Swaps in a nanobody against a nitrite reductase small subunit

The target was the small subunit of nitrite reductase (NADH) from Mycobacteriaceae.

Target sequence: MTLLNDVKTWTTACRYDFLIPNRGVGVLLPDGAQAALFRLDDGTVHAVGNIDPFSGAAVMSRGIVGDRGGRATVQSPIKKQAFALDDGTCLDDPDHSLPVYETRITPDGEVQLAS

Starting nanobody, numbered sequentially: QVQLVESGGGLVQAGGSLRLSCAVSGRISEVFSVGWFRQAPGKEREFVATIMRIDDSTLYADSVKGRFTISRDTAKNMVFLQMNSLKIEDTALYYCAVARYFTTSGYRSPSGYDYWGQGTQVTVSS

This is the structural model for those sequences.
Amino acid sequence: MTLLNDVKTWTTACRYDFLIPNRGVGVLLPDGAQAALFRLDDGTVHAVGNIDPFSGAAVMSRGIVGDRGGRATVQSPIKKQAFALDDGTCLDDPDHSLPVYETRITPDGEVQLAS
Amino acid sequence: QVQLVESGGGLVQAGGSLRLSCAVSGRISEVFSVGWFRQAPGKEREFVATIMRIDDSTLYADSVKGRFTISRDTAKNMVFLQMNSLKIEDTALYYCAVARYFTTSGYRSPSGYDYWGQGTQVTVSS
Repeated sequence: MTLLNDVKTWTTACRYDFLIPNRGVGVLLPDGAQAALFRLDDGTVHAVGNIDPFSGAAVMSRGIVGDRGGRATVQSPIKKQAFALDDGTCLDDPDHSLPVYETRITPDGEVQLAS
Repeated sequence: QVQLVESGGGLVQAGGSLRLSCAVSGRISEVFSVGWFRQAPGKEREFVATIMRIDDSTLYADSVKGRFTISRDTAKNMVFLQMNSLKIEDTALYYCAVARYFTTSGYRSPSGYDYWGQGTQVTVSS
């Protein structure tokens, strides 16, 4: 066991007021992973993997935000499968999911992602 | 360091109203959001409402939507909780809390808040 497995790296993605509700932005993390970051109408932010597992393309940041059963979702712009933003689960196919990244907003208005 | 002082609690009949106040002082630049939690005897603290400093966005627990309104007065560094249509089950010790960072996963949890007041008692009678 190493202490590095417990250490979070917080990456500043953008200013909070840069985010347009229900539109995503792409974020490149230090390890090379690509995240899709969303601000919702209620002001909360979510980050998931940007790679659509059904197409292999880095397109989830261009997905359509929606709601299914009270859960916020993002729908792939290419393959139309919807993923829950809270846990990354594909609601149309439980064998697939997106990674989920922890987010925070700093006191001075930066949106940050943990990796 | 941020300090919080709640006021405005008391005894009120069911169906009545109360307005709670939270005075926020100290390093205000460290404050992203101010929230209200409550704790009934024998229960854990539960989320009531929060307001974000940057744009006054508000979030509410389902149990209080439509009855409670959180607001703030920036000039006075005050946050208010207007509680209308009070029910016996709203009886609790109400806490004001400050989060330095706002997280989607943490805003409903006491662990998402860094500084706490001492609480003000609200008692709703029939």

All structures and effects on binding described here were predicted by a model, and none was measured in a laboratory.

The first variant combined R100K, F102I and Y107W in the nanobody's CDR3 loop, and it scored far below the starting design. F102 had packed against the target's T44 and I105, with a hydrogen bond joining its backbone to that of I105. R100 had only grazed target residues I105 to P107, and Y107 had grazed T44. The model could not place the variant with confidence, so there were no new contacts to compare, and no single swap could be blamed.

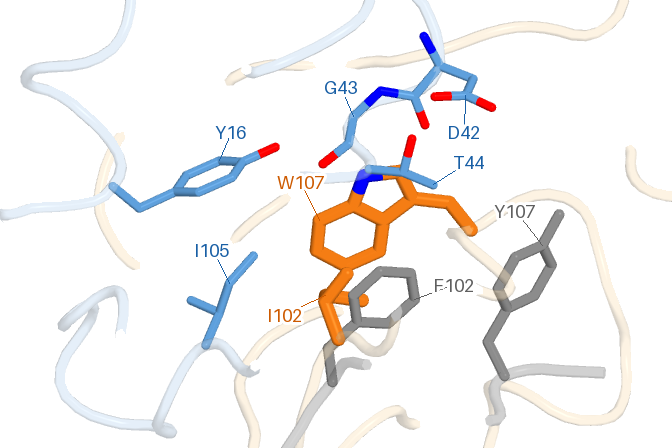
F102I and Y107W near target residues Y16, D42, G43, T44 and I105, with old side chains in gray, new ones in orange and the target's in blue. Only one of the repeated predictions is pictured each time, with dashes for its possible hydrogen bonds; the text follows the consensus of the predictions, so the two can differ.

T104A, also in CDR3, left predicted affinity about the same. Threonine had rested on the target's T44 and hydrogen-bonded to the backbone of V45. Alanine, which has no hydroxyl, kept the packing and lost the bond, suggesting that this bond contributed little. The starting design remained the running best.

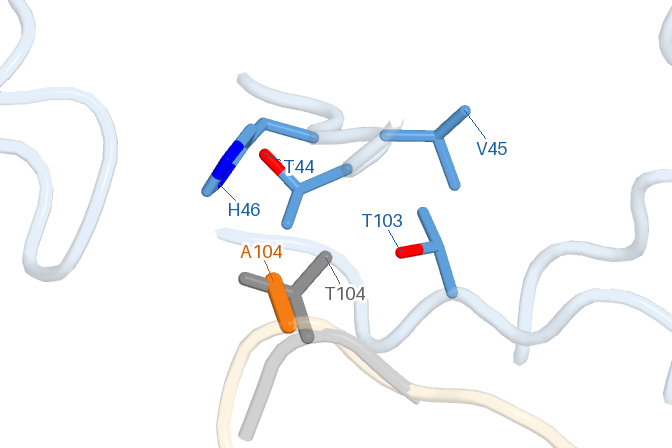
T104A beside target residues T44, V45, H46 and T103.

Y107I on its own was predicted to impair binding severely. This CDR3 tyrosine had only brushed the target's T44, yet with isoleucine there was no reliable placement of the nanobody. So slight a contact does not explain the loss. The tyrosine may have helped to hold the loop in shape.

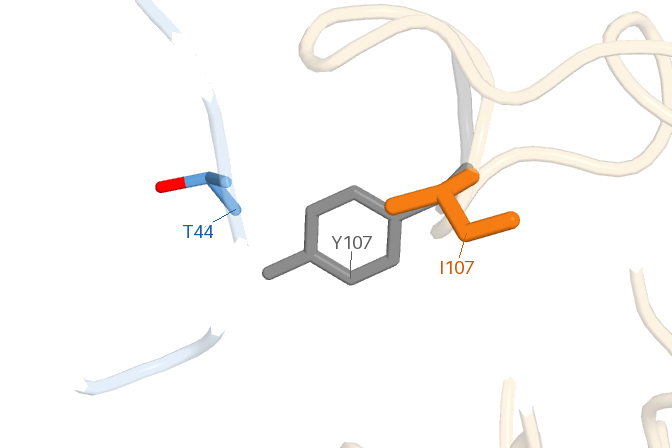
Y107I with the target's T44.

With S29F in CDR1, predicted affinity was higher, and the variant became the running best. Serine had made only glancing contact with the target's P107, and the much larger, more hydrophobic phenylalanine did the same. The contacts offered no clear reason for the gain.

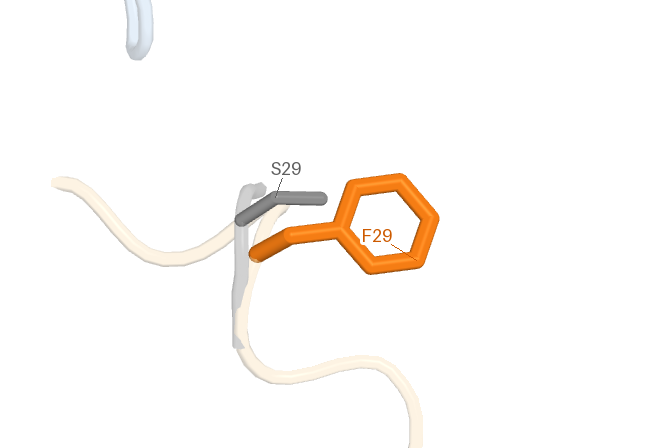
S29F, with no target residue near enough to be drawn.

The next variant added S57N and T58A in CDR2 and S109R in CDR3, and it scored above the running best. S57 had lain at the edge of contact with the target's Y16, D42 and G43. Asparagine, longer and tipped with an amide, hydrogen-bonded to Y16 and settled against D42 and G43. T58 had skimmed the target's D42, whereas alanine made no lasting contact, and neither did serine or arginine at position 109. N57 was thus a plausible source of the gain, but it was not tested alone. All three swaps were carried forward.

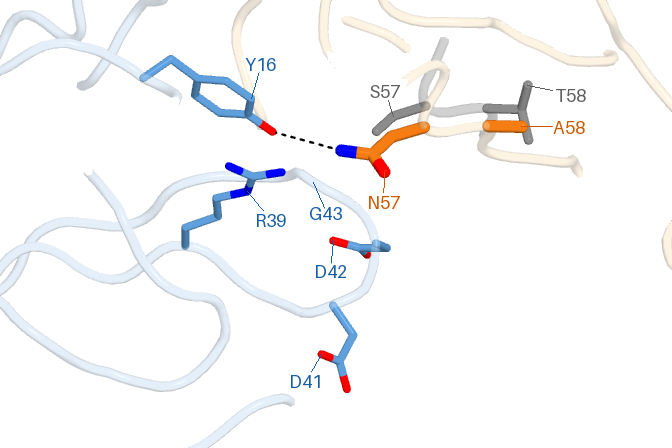
S57N and T58A near target residues Y16, R39, D41, D42 and G43.

Together, F32L in CDR1, I54E in CDR2 and Y101F in CDR3 gave much lower predicted affinity. F32 had leaned on the target's I105, I54 on its Y16, and Y101 on its R104, T106 and P107. The variant had no dependable binding pose. Putting a charge where isoleucine had met an aromatic ring could have been costly, but so could losing the ring at 32 or the hydroxyl at 101.

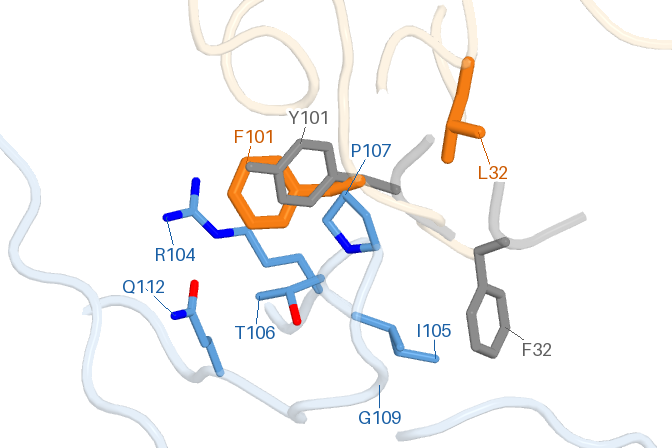
Y101F and F32L among target residues R104, I105, T106, P107, G109 and Q112.

L59Y, in CDR2, scored far below the running best. Leucine had lain against the target's D42 and T44. Tyrosine stayed on D42 and hydrogen-bonded to its backbone, but it lost T44, and the nanobody's M52 and N57 both came away from the target's G43. The bulky ring seems to have disturbed the fit of CDR2 by more than a new hydrogen bond could repay.

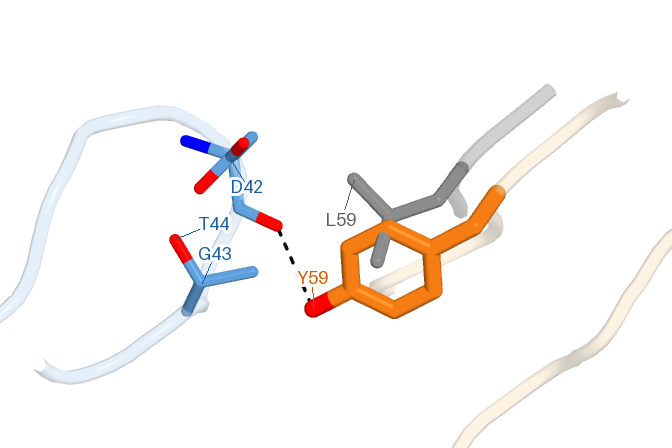
L59Y beside target residues D42, G43 and T44.

A variant carrying L59K, F102W and T104N was predicted to impair binding greatly. Lysine packed against the target's D42, adding a salt bridge and a hydrogen bond to its backbone. Tryptophan kept the packing and backbone bond with the target's I105, and asparagine reproduced threonine's contacts with T44 and V45. However, neither K59 nor W102 rested on the target's T44 as their predecessors had. The nanobody's N57 also lost the target's G43 and its hydrogen bond to Y16, which bonded to the nanobody's D55 instead. Lost packing around G43 and T44 may have outweighed the new polar contacts, though the three swaps could not be separated.

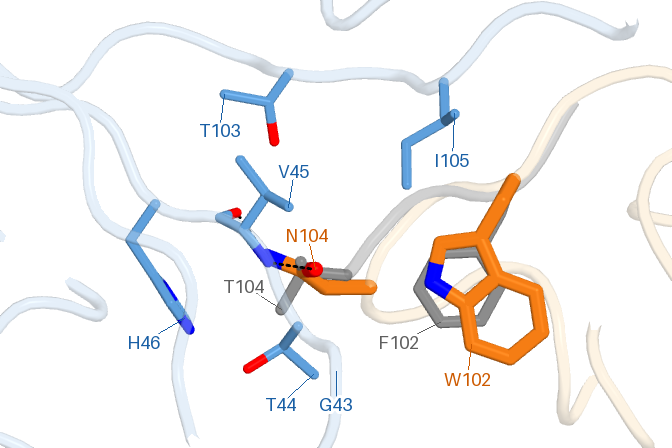
F102W and T104N with target residues G43, T44, V45, H46, T103 and I105.

Predicted affinity was also far lower with L59T. The shorter, more polar threonine made no stable contact where leucine had reached the target's D42 and T44, and the nanobody's N57 again let go of target residues Y16 and G43. With both a larger and a smaller side chain faring badly alone, leucine's size and nonpolar shape appeared to suit this spot, perhaps partly by keeping N57 seated.

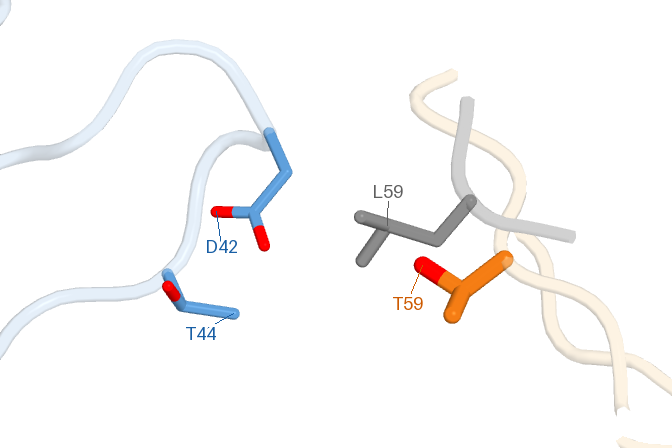
L59T near the target's D42 and T44.

E30L, D55Q and Y107T, one swap in each CDR, scored far below the running best. D55 had formed a salt bridge with the target's R39, while E30 and Y107 had only light contact with the target's P107 and T44, respectively. No trustworthy complex emerged. Neutral glutamine cannot form that salt bridge, but replacing Y107 had already been damaging alone, so the cause stayed open.

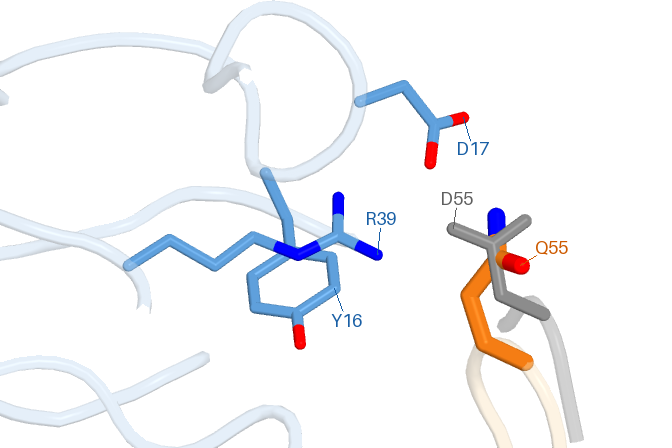
D55Q with target residues Y16, D17 and R39.

Tried by itself, F102I sharply lowered predicted affinity. Phenylalanine had spanned the target's T44 and I105 while pairing with the I105 backbone, and with isoleucine the model found no convincing way to dock the nanobody. Both side chains are hydrophobic, so that property was evidently not enough. The flat ring probably supplied a reach and shape that the branched isoleucine lacked.

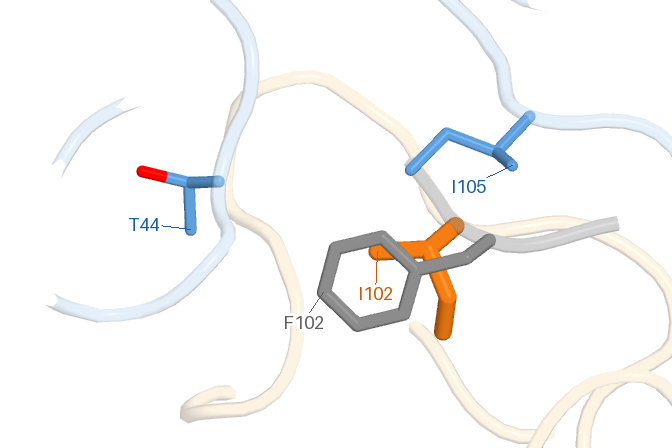
F102I beside the target's T44 and I105.

F32A, in CDR1, was predicted to improve binding and became part of the running best. Phenylalanine had contacted the target's I105, whereas alanine sat against P107. The contacts of CDR2 shifted too. M52 left the target's G43 for Y16 and I105, and I54 gained the target's G109. Meanwhile, R53 lost its hydrogen bond to the target's P107 backbone, and N57 lost its bond to Y16. Removing the ring may have let the nanobody settle into better nonpolar packing, worth more than the bonds it gave up.

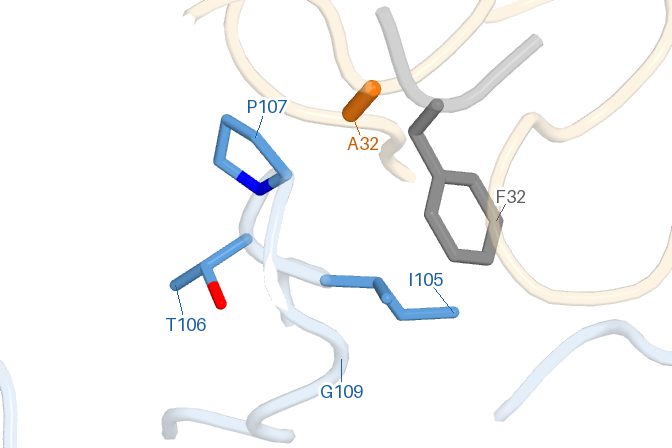
F32A among target residues I105, T106, P107 and G109.

N57R, in CDR2, scored about level with the running best and was not kept. By this point asparagine was hydrogen-bonding to the backbone of the target's D42. Arginine bonded to the D41 backbone instead and packed against D42 and G43, but it brought its positive charge near the target's R39, and the nanobody's M52 lost touch with the target's I105. The gains and costs may have roughly cancelled.

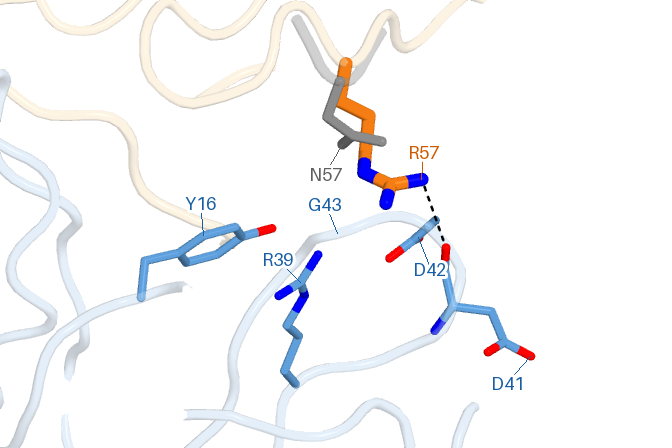
N57R near target residues Y16, R39, D41, D42 and G43.

Combining D55M, R100M and Y107H lowered predicted affinity. Methionine at 55 traded the salt bridge with the target's R39 for packing against Y16, D17 and G109, while positions 100 and 107 stayed on the fringe of the interface. Elsewhere, R53 and Y101 regained contact with the target's P107, but I54 lost the target's G109 and F102 lost its T44. The missing charge pair was one plausible cause, and the missing Y107 another.

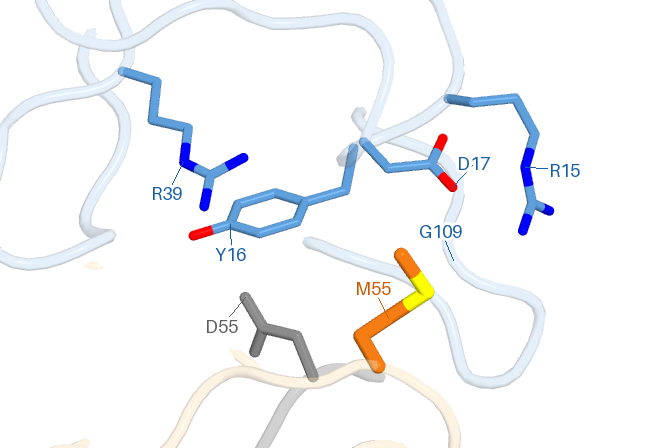
D55M with target residues R15, Y16, D17, R39 and G109.

T104I scored below the running best. Threonine had been nestled against the target's T44 and H46 and bonded to the V45 backbone. Isoleucine touched all three without the bond, and the nanobody's D55 and Y101 gained packing on the target's Y16 and P107, respectively. Since alanine had earlier dropped the same bond at no clear cost, the likelier problem was extra nonpolar bulk against the target's backbone.

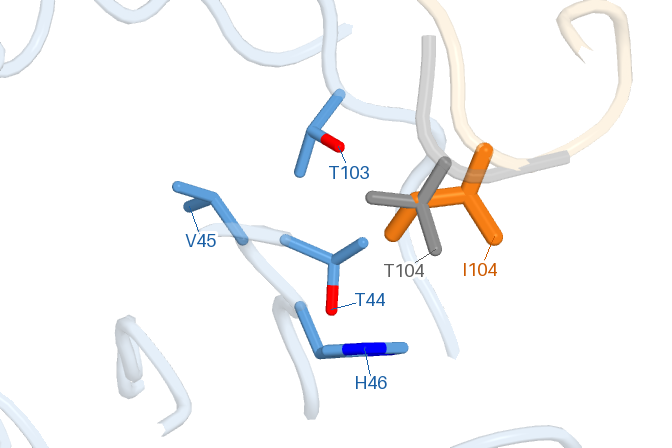
T104I beside target residues T44, V45, H46 and T103.

Y107T alone was predicted to impair binding. Tyrosine's faint contact with the target's T44 disappeared, and the effects reached CDR2. There I54 lost the target's G109 and N57 lost its bond to the target's D42 backbone, although R53 regained its bond to the P107 backbone. These distant changes fitted the idea that Y107 helped to position the binding loops.

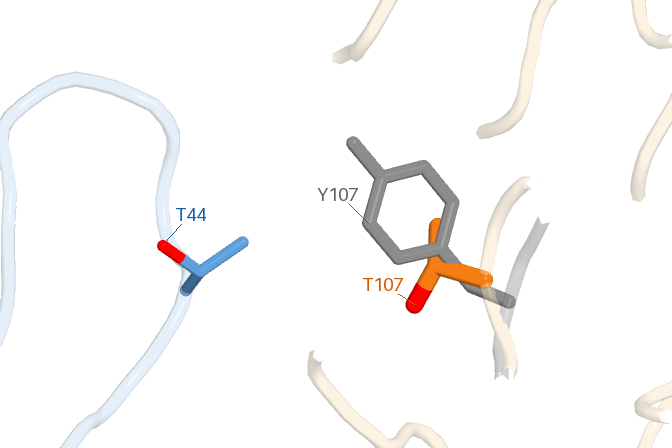
Y107T with the target's T44.

With F29L, A32I and Y101G, predicted affinity was far lower. F29 had been just within reach of the target's P107, A32 had packed against that proline, and Y101 had covered the target's R104 and T106. The model gave the variant no credible pose. Glycine removed an entire aromatic side chain and could have loosened CDR3, while isoleucine restored bulk where trimming had helped, but the share of each swap was unknown.

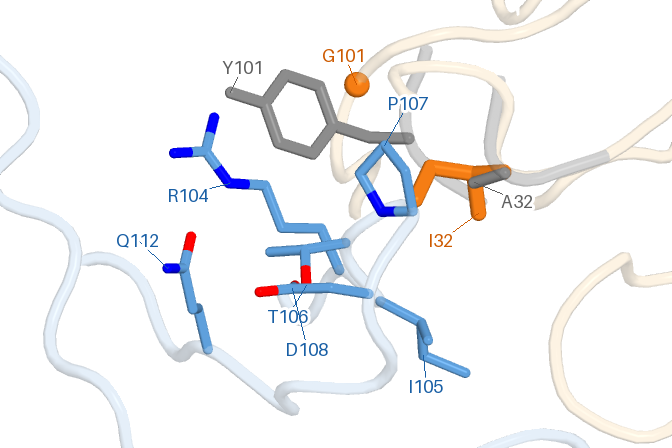
Y101G and A32I, laid onto the earlier design's pose, with target residues R104 to D108 and Q112.

The best design overall carried S29F, F32A, S57N, T58A and S109R. It scored far above the starting nanobody, and its interface was predicted with confidence.

Final sequence: QVQLVESGGGLVQAGGSLRLSCAVSGRIFEVASVGWFRQAPGKEREFVATIMRIDDNALYADSVKGRFTISRDTAKNMVFLQMNSLKIEDTALYYCAVARYFTTSGYRRPSGYDYWGQGTQVTVSS

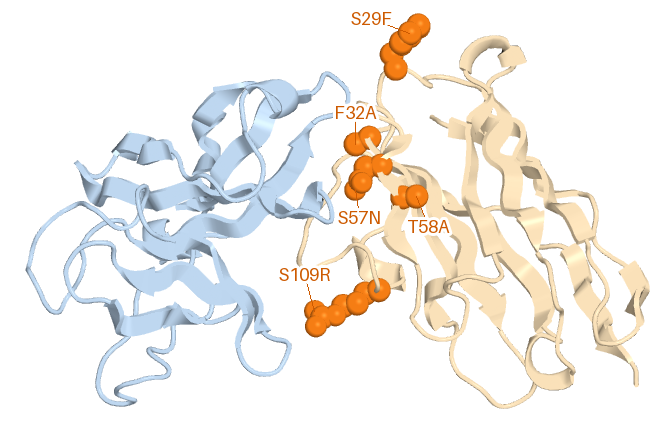
The whole final complex, with the target in pale blue, the nanobody in pale orange and the side chains that differ from the start as orange spheres.

The predictions favored a binder whose CDR3 lay across two stretches of the target, T44 to H46 and R104 to T106. Phenylalanine at nanobody position 102 was central, covering the target's T44 and I105 and pairing with the I105 backbone. The nanobody's Y101 and T103 rested on the target's R104, though neither was tested alone. Position 104 did best with a small side chain, threonine or alanine, and position 107 with tyrosine, despite its slight contact.

In CDR1, the predictions favored a small alanine at 32 against the target's P107 and, for unclear reasons, phenylalanine at 29. In CDR2, they favored leucine at 59 against the target's D42, while position 57 accepted asparagine or arginine, each able to bond to the target's backbone. The best design also kept hydrophobic M52 and I54 on the target's Y16 and acidic D55 opposite its R39, although no single swap established their worth. The changes to avoid were isoleucine in place of the ring at 102, nonpolar bulk at 104, and replacement of L59 or Y107. Added hydrogen bonds or salt bridges did not raise predicted affinity when packing around the target's G43 and T44 was lost along the way.